The starting design is a 94-residue helical minibinder that lays its third and fourth helices against the helices of a bacterial YlbF family regulator. Every structure and outcome described here comes from computational prediction, and none from experimental measurement.

Target sequence: MPGRAGLAPRCSADGASEETVTDGTIKEGEALKAAREFAEALAETEEYQAFERAQVALQRDGAAQEAIRAFQERQQALGWELRFGIASDEDRAALQQLERAMLAVPSVQAYLEAQERLSRLCGELATLISETIGLSFVAGCGPGCACG

Starting binder sequence: VSREEAEETASELLEAAGSPEERELIRSAVERFFDAMEETRDASPRERRRALRDARIFVTFDFFAFSSSPDPSDRFRLFFLLDEFFDLAEAFAD

Predicted structure:
Amino acid sequence: MPGRAGLAPRCSADGASEETVTDGTIKEGEALKAAREFAEALAETEEYQAFERAQVALQRDGAAQEAIRAFQERQQALGWELRFGIASDEDRAALQQLERAMLAVPSVQAYLEAQERLSRLCGELATLISETIGLSFVAGCGPGCACG
Amino acid sequence: VSREEAEETASELLEAAGSPEERELIRSAVERFFDAMEETRDASPRERRRALRDARIFVTFDFFAFSSSPDPSDRFRLFFLLDEFFDLAEAFAD
């Protein structure tokens, strides 16, 4: 299994001889093939694989599932009161306790950490694509991105 | 595992979306997955599995690249339900 990208070393000094010339035009089929190769490469990154493992672990953790449900049900039940700032101190404290309980579960922590790393990688990839083709795709670039 | 369960999960995702932008991302994701299933109905089992996995990877990339939800628990819940939808639909396709 190769430990690095399969790109050939740079050959910068050769006389540049091409047996078959195709005018340099890329067919639509080649763009779709490149997109599939991109997806497969993304799936092989540690960030993507760690996210998948964290998803499975979270789905199998009954305590995590119960904590998530409890928090989200209370948050939804208080929706208008929270949005308009009229929730009581007791309701806000209860919601904070549910949030702390959810975030204290190790599988929830691992999932959110893996999600953050994958989100950062995806943002970097979207920025790279945008810069390469001269179009802007990124709307929510984070502080650490090269956007700006 | 049934098609009706997958369609119900997709409907729940659309109603849970917190913004018109998130709702459109979810709708596009669900449509992309079902389109991939239809386009590969005559493909080998290996090719169909690969196409569905590629679709899932693209949806994941699009969601994280363009999601702007400020509430992590909403992104967390919505993406978790979306991922459950893909697991159910892939099991149905097998």

On binder helix 3, Ile57, Phe58, Phe61 and Phe64 cover a largely nonpolar stretch of the target running from Ala35 and Ala39 past Leu42 to Leu118 and Cys122. Alongside, binder Arg50 and Arg53 form salt bridges with target Glu40 and Glu52. On helix 4, binder Phe76 rests against target Leu58, Ile68, Tyr111 and Leu112, while binder Asp83 hydrogen-bonds to target Gln55 and Gln59. Each step makes substitutions in the current lead, the best binder so far, and is judged against it.

The first step is Pro72Arg + Phe79Ser, both on helix 4. The proline has no stable contact, and the phenylalanine lies against target Phe51. The pair is predicted to be beneficial and becomes the current lead. Arg72 reaches target Leu112 and forms a salt bridge with Glu116, while Ser79 hydrogen-bonds to target Tyr111 and Gln115. Binder Ser73 also gains a hydrogen bond to target Glu99. This part of the target probably rewards polar partners, though the credit cannot be divided between the substitutions.

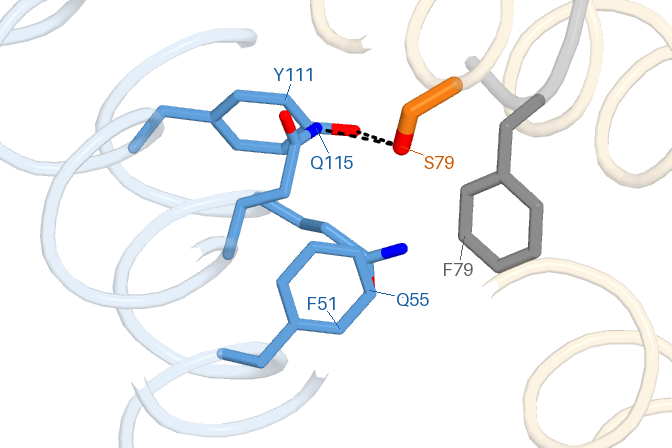
Phe79Ser with target Phe51, Gln55, Tyr111 and Gln115; in the close-ups the old side chain is gray, the new one orange and the target's residues blue. Each close-up shows one of several predicted models, with close polar atoms joined by dashes; some don't hold up in repeat predictions, and the text doesn't count them.

Next comes Glu15Asp + Leu81Phe. On helix 1, Glu15 has a salt bridge to target Arg83, and on helix 4, Leu81 only grazes target Gln72. The predicted effect is deleterious, so the lead stands. Asp15 holds no lasting contact, and Phe81 does no more than the leucine did. Aspartate keeps the charge but is one methylene shorter, which may put the arginine out of reach.

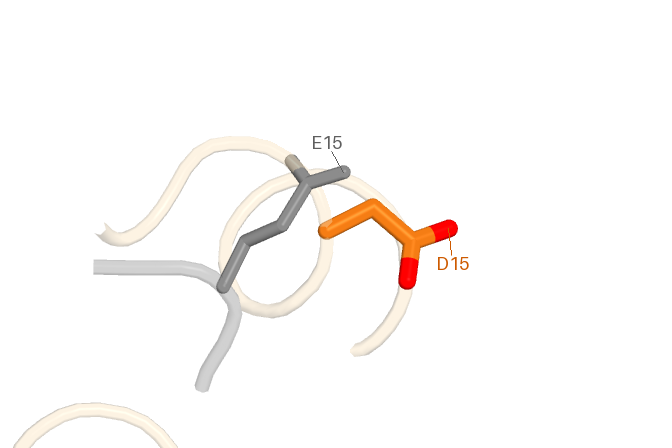
Glu15Asp, with the old binder laid onto the new pose and no target residue near enough to be drawn.

Arg75Gln + Ser79Ile alters an arginine that brushes target Gln115 and Glu116, and the serine bonded to target Tyr111 and Gln115. This is predicted to be deleterious and is dropped. Gln75 loses touch with the target, and Ile79 still leans on Tyr111 but has no hydroxyl for hydrogen bonding. Losing those bonds is a plausible cause, as is removing a positive charge near Glu116.

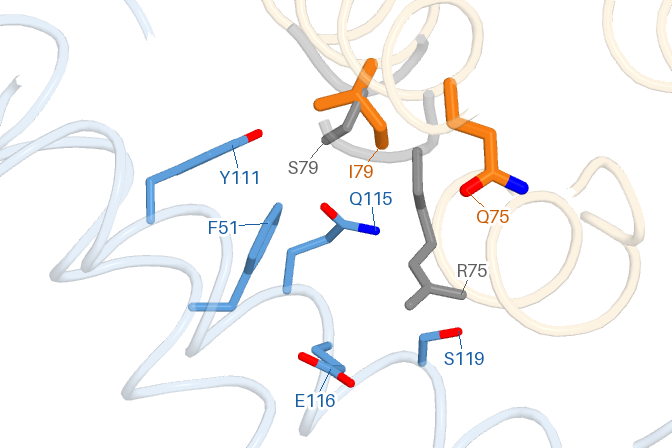
Ser79Ile and Arg75Gln with target Phe51, Tyr111, Gln115, Glu116 and Ser119.

On helix 3, Asp54Glu + Phe64Leu replaces an aspartate that pairs with target Arg36 but lies near the like charge of Glu40, and a ring that contacts target Phe51, Gln115, Leu118, Ser119 and Cys122. The step is predicted to be beneficial, and both substitutions are carried forward. Glu54 keeps the salt bridge and now also lies along Arg36. Leu64 gives up Phe51 but retains the other partners, including a backbone hydrogen bond to Ser119. The longer acid or the slimmer hydrophobe may fit better, enough to outweigh the loss of binder Arg50's salt bridge.

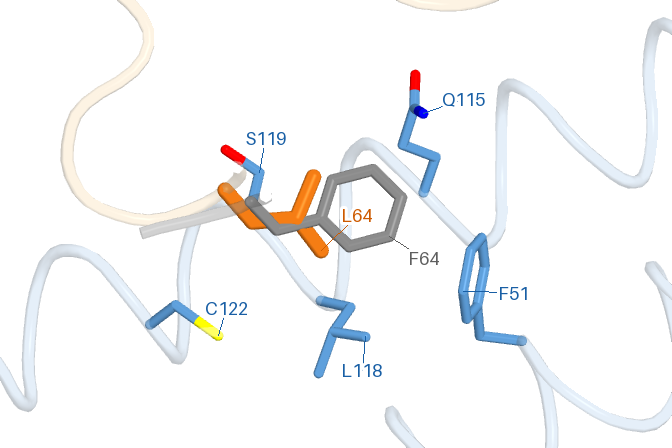
Phe64Leu with target Phe51, Gln115, Leu118, Ser119 and Cys122.

In Asp35Ser + Phe80Trp, the helix 2 aspartate makes no regular contact, while Phe80 on helix 4 sits against target Leu58 and Ile68. The prediction is neutral, and the lead is unchanged. Ser35 stays clear of the target, and Trp80 keeps both partners and adds target Gln59. There seems to be room for a larger ring here, without an evident reward for it.

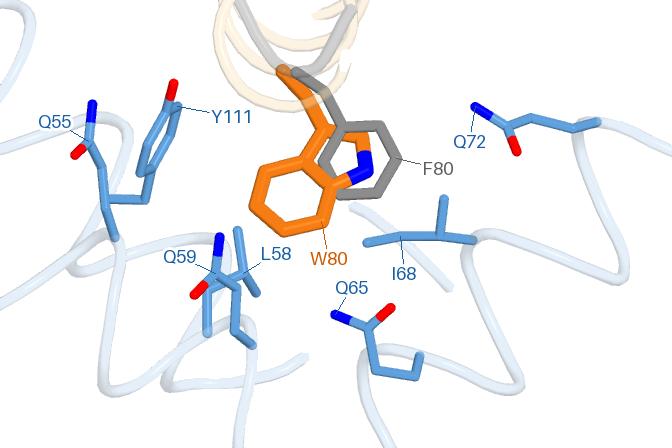
Phe80Trp with target Gln55, Leu58, Gln59, Gln65, Ile68, Gln72 and Tyr111.

Leu25Phe + Phe76Gln joins a helix 2 position away from the interface to one surrounded by target Leu58, Ile68, Met102, Val108, Tyr111 and Leu112. It too is predicted to be neutral and is not adopted. Phe25 finds no partner, Gln76 holds only Leu112, and the binder shifts on the target. Binder Phe80 now reaches target Met102 and Tyr111, so a neighboring ring may be covering some of the vacated surface.

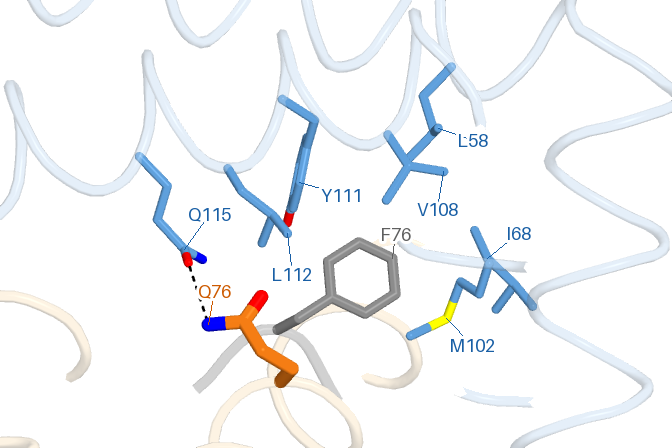
Phe76Gln with target Leu58, Ile68, Met102, Val108, Tyr111, Leu112 and Gln115.

The following step is Glu39Arg + Leu64Ile. Glu39, on helix 2, has no persistent partner, and Leu64 lies against target Gln115, Leu118, Ser119 and Cys122. A deleterious effect is predicted, and the pair is set aside. Ile64 touches the same residues, but the backbone hydrogen bond to Ser119 is gone. Isoleucine branches next to the backbone and may sit less comfortably in this helix, although the charge reversal at Arg39 could matter even without a contact.

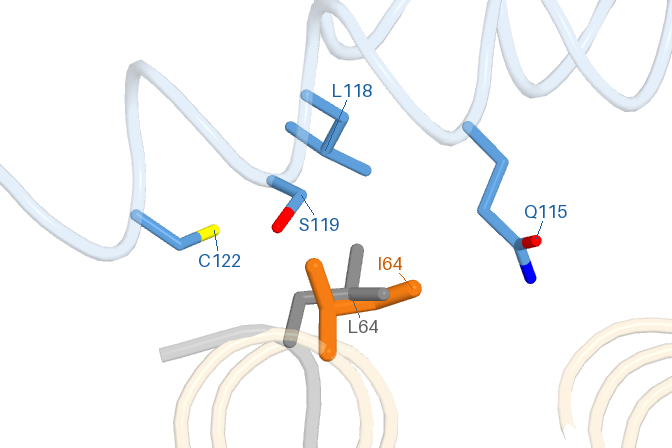
Leu64Ile with target Gln115, Leu118, Ser119 and Cys122.

Glu54Gln + Ile57Phe changes the partner of target Arg36 and an isoleucine nestled among target Ala39, Leu42 and Tyr48. The combination is predicted to be strongly deleterious and is discarded. Gln54 scarcely reaches Arg36, Phe57 loses Tyr48, and the binder moves. Binder Arg53 parts from target Glu52, and binder Phe58 from target Ala35 and Phe38. A ring too bulky for its site could displace the helix in this way, with the lost salt bridge at position 54 perhaps adding to the cost.

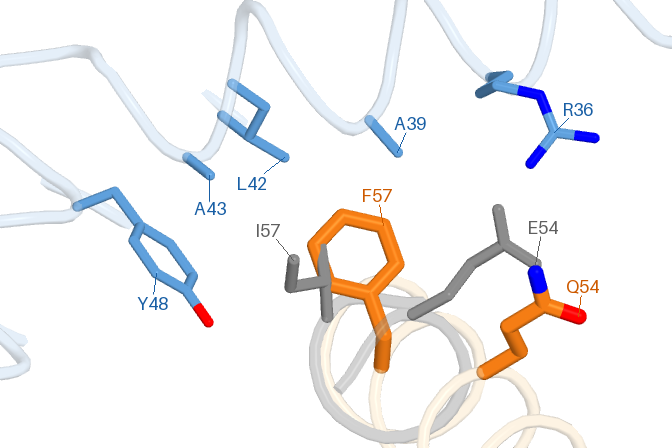
Ile57Phe and Glu54Gln with target Arg36, Ala39, Leu42, Ala43 and Tyr48.

Ile57Val + Ala65Leu shrinks the same isoleucine and enlarges a helix 3 alanine that touches target Cys122. The predicted result is neutral, leaving the lead in place. Val57 preserves the contacts with target Ala39, Leu42 and Tyr48. Leu65 adds target Ala126, but binder Phe61 loses that residue and binder Leu64 loses Cys122. The larger side chain appears mostly to take over surface that its neighbors already covered.

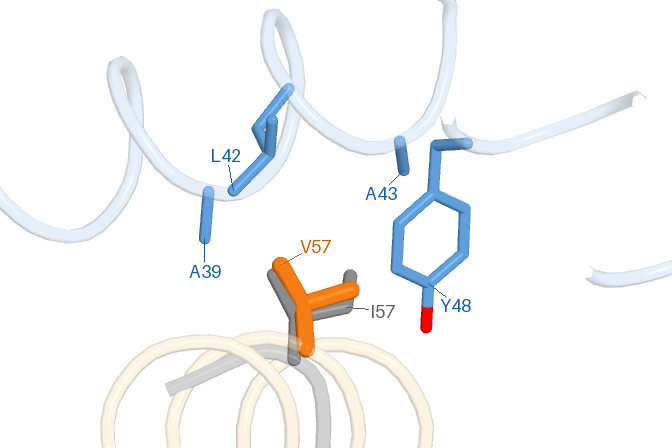
Ile57Val with target Ala39, Leu42, Ala43 and Tyr48.

Phe58Leu + Phe66His replaces helix 3 rings that meet, respectively, target Ala35, Phe38 and Ala39, and target Ala126 and Phe137. This is predicted to be beneficial and gives a new lead. Binder Leu58 keeps target Phe38 and Ala39, and His66 keeps Phe137. Binder Arg50 regains target Glu40, and the backbone at binder positions 79 and 80 bonds to target Tyr111, though Ser79 lets go of Gln115. The smaller side chains may let the binder settle better, since the new contacts all arise elsewhere.

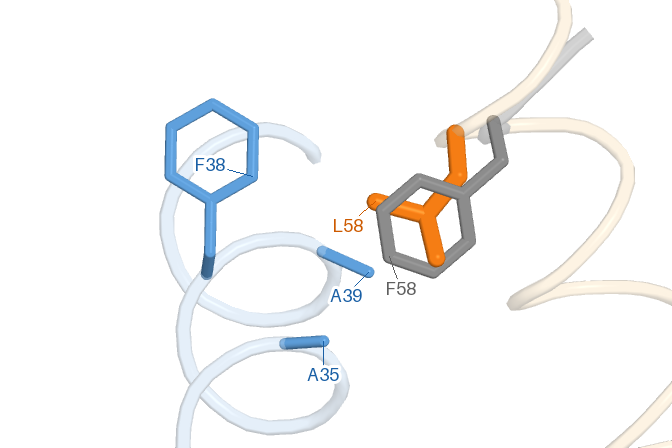
Phe58Leu with target Ala35, Phe38 and Ala39.

Arg53Lys + Ile57Met varies the salt bridge to target Glu52 and, again, the side chain among target Ala39, Leu42 and Tyr48. The pair is predicted to be deleterious and is not kept. Lys53 maintains the bridge, and Met57 retains its partners and adds target Ala43, so the contacts do not explain the outcome. Both new side chains are flexible, and holding them in place may carry a cost.

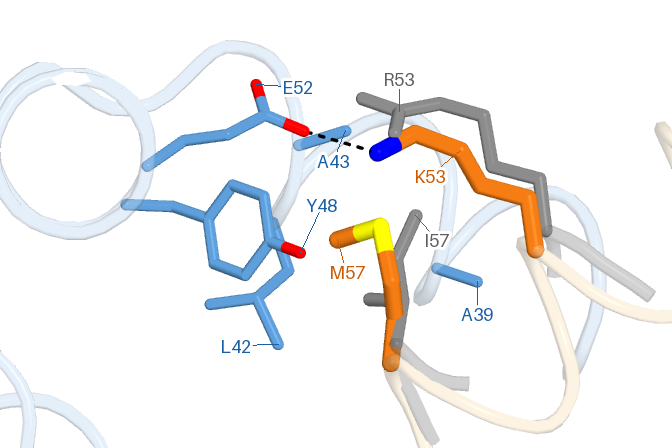
Ile57Met and Arg53Lys with target Ala39, Leu42, Ala43, Tyr48 and Glu52.

In Ile26Ala + Asp83Asn, the helix 2 isoleucine has no consistent contact, while the aspartate hydrogen-bonds to target Gln55 and Tyr111. A beneficial effect is predicted, and both substitutions enter the lead. Ala26 remains off the interface. Asn83 still rests on Gln55 but bonds only to Tyr111. Binder Ser79 recovers target Gln115, while binder Leu64 loses its backbone bond to target Ser119. An amide may suit these uncharged partners better than a carboxylate, which is costlier to strip of water, but an indirect effect of Ala26 is also possible.

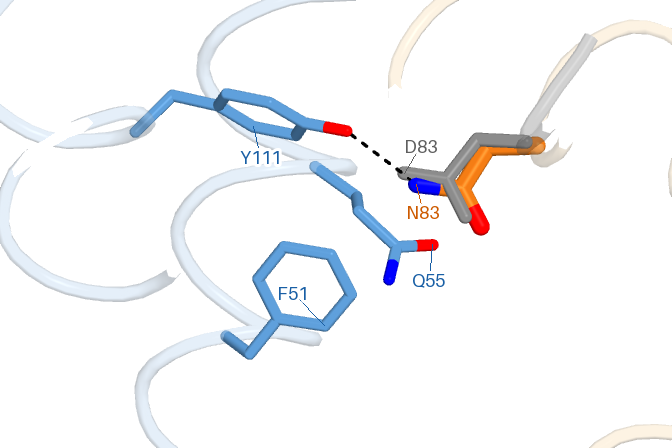
Asp83Asn with target Phe51, Gln55 and Tyr111.

Glu21Asn + Thr60Gln combines a helix 2 residue that has no fixed partner with a helix 3 threonine that skims target Tyr48 and Phe51. The step is predicted to be neutral, and the lead stays. Asn21 remains unengaged. Gln60 gains a hydrogen bond to Tyr48 as binder Ser79 loses its bond to target Gln115, and the two changes may cancel.

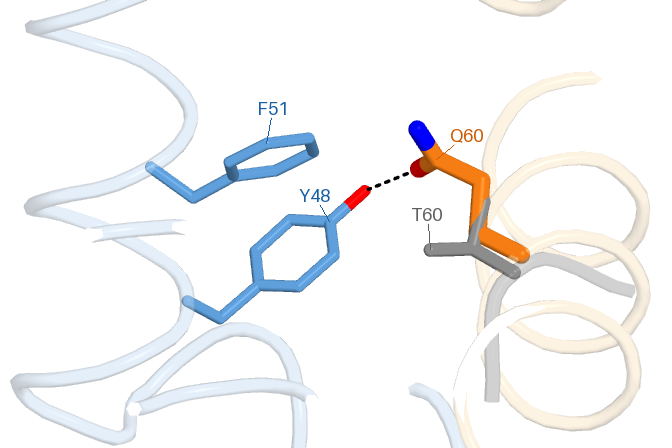
Thr60Gln with target Tyr48 and Phe51.

Glu21Asn + Glu54Arg repeats the helix 2 substitution and reverses the charge of the residue that pairs with target Arg36 and lies near Glu40. Again the prediction is neutral and nothing is carried forward. Arg54 lies along target Arg36 and Ala39 without a salt bridge. That bridge thus looks dispensable, perhaps because an acid here is also repelled by Glu40. In hindsight, this makes Phe57 the likelier source of the large loss with Glu54Gln + Ile57Phe.

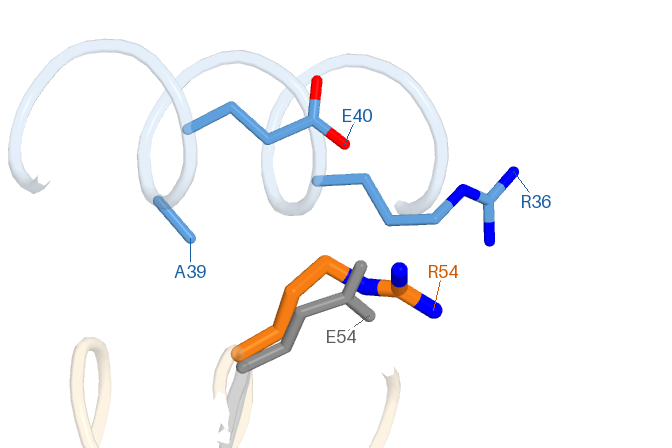
Glu54Arg with target Arg36, Ala39 and Glu40.

Phe61Arg + Leu64Ile alters the middle of the helix 3 face. Phe61 contacts target Phe38, Leu42, Cys122, Leu125 and Ala126, and Leu64 contacts target Gln115, Leu118, Ser119 and Cys122. The predicted effect is severely deleterious, and the lead is retained. No reliable placement of the binder emerges, so new contacts cannot be described. Ile64 was compatible with a defined complex earlier, which points to the charge forced into a nonpolar pocket as the main cause.

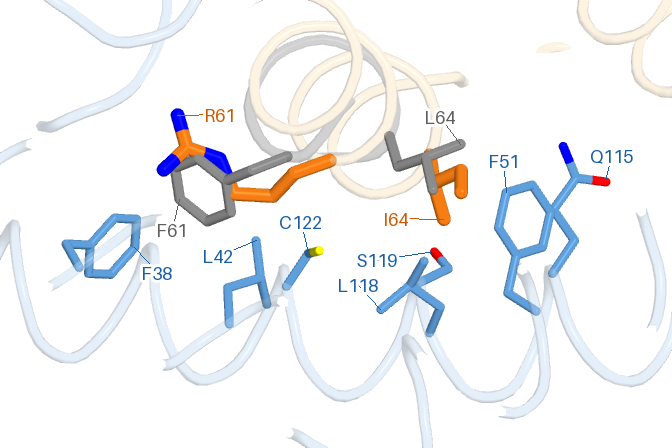
Phe61Arg and Leu64Ile with target Phe38, Leu42, Phe51, Gln115, Leu118, Ser119 and Cys122.

Arg32Gln + Phe76Leu takes a helix 2 arginine with no stable contact and returns to the ring among target Leu58, Ile68, Met102, Val108, Tyr111 and Leu112. It is predicted to be neutral and is not adopted. Gln32 makes no contact either. Leu76 gives up target Leu58 and Ile68 but holds the rest, and the binder's backbone bonds to Tyr111 disappear. Together with the glutamine variant, this suggests that position 76 is tolerant despite its many neighbors.

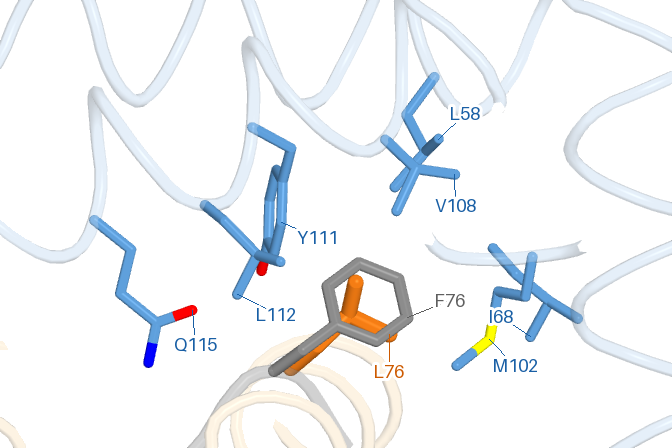
Phe76Leu with target Leu58, Ile68, Met102, Val108, Tyr111, Leu112 and Gln115.

The best design overall carries Ile26Ala + Asp54Glu + Phe58Leu + Phe64Leu + Phe66His + Pro72Arg + Phe79Ser + Asp83Asn. Taken together, these substitutions are predicted to be strongly beneficial relative to the start, and the interface is modelled with confidence.

Final binder sequence: VSREEAEETASELLEAAGSPEERELARSAVERFFDAMEETRDASPRERRRALREARILVTFDFLAHSSSPDRSDRFRLSFLLNEFFDLAEAFAD

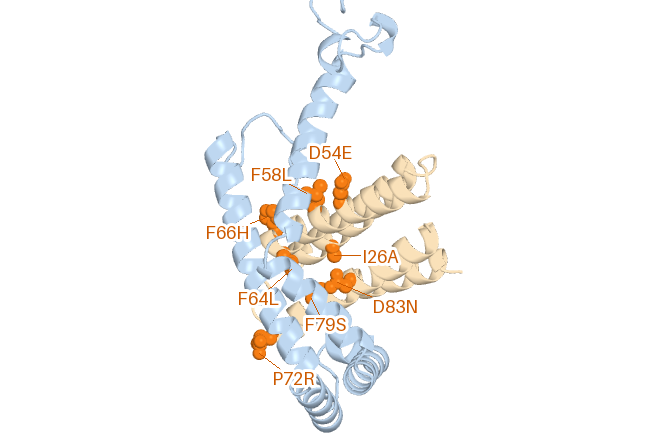
The whole final complex, with the target pale blue, the binder pale orange and the side chains that differ from the start as orange spheres.

For this target, the predictions favor a nonpolar helix 3 face built around binder Phe61, set in the pocket of target Phe38, Leu42 and Leu125. Around it they favor moderate bulk: isoleucine or valine at binder position 57 and leucine at 58 and 64, with Arg53 alongside to meet target Glu52. On helix 4 they favor polar partners: binder Arg72 and Arg75 near target Glu116, a small hydroxyl at 79 for target Tyr111 and Gln115, and an amide at 83. Binder Phe76 and Phe80 cover the patch around target Leu58 and Ile68, and both positions accept alternatives, as does 54. Because the substitutions came in pairs, each preference is an inference. The predictions argue most strongly against a charge at binder position 61 and an aromatic ring at 57, and more tentatively against methionine at 57, isoleucine at 64 or 79, and a shorter acid at 15.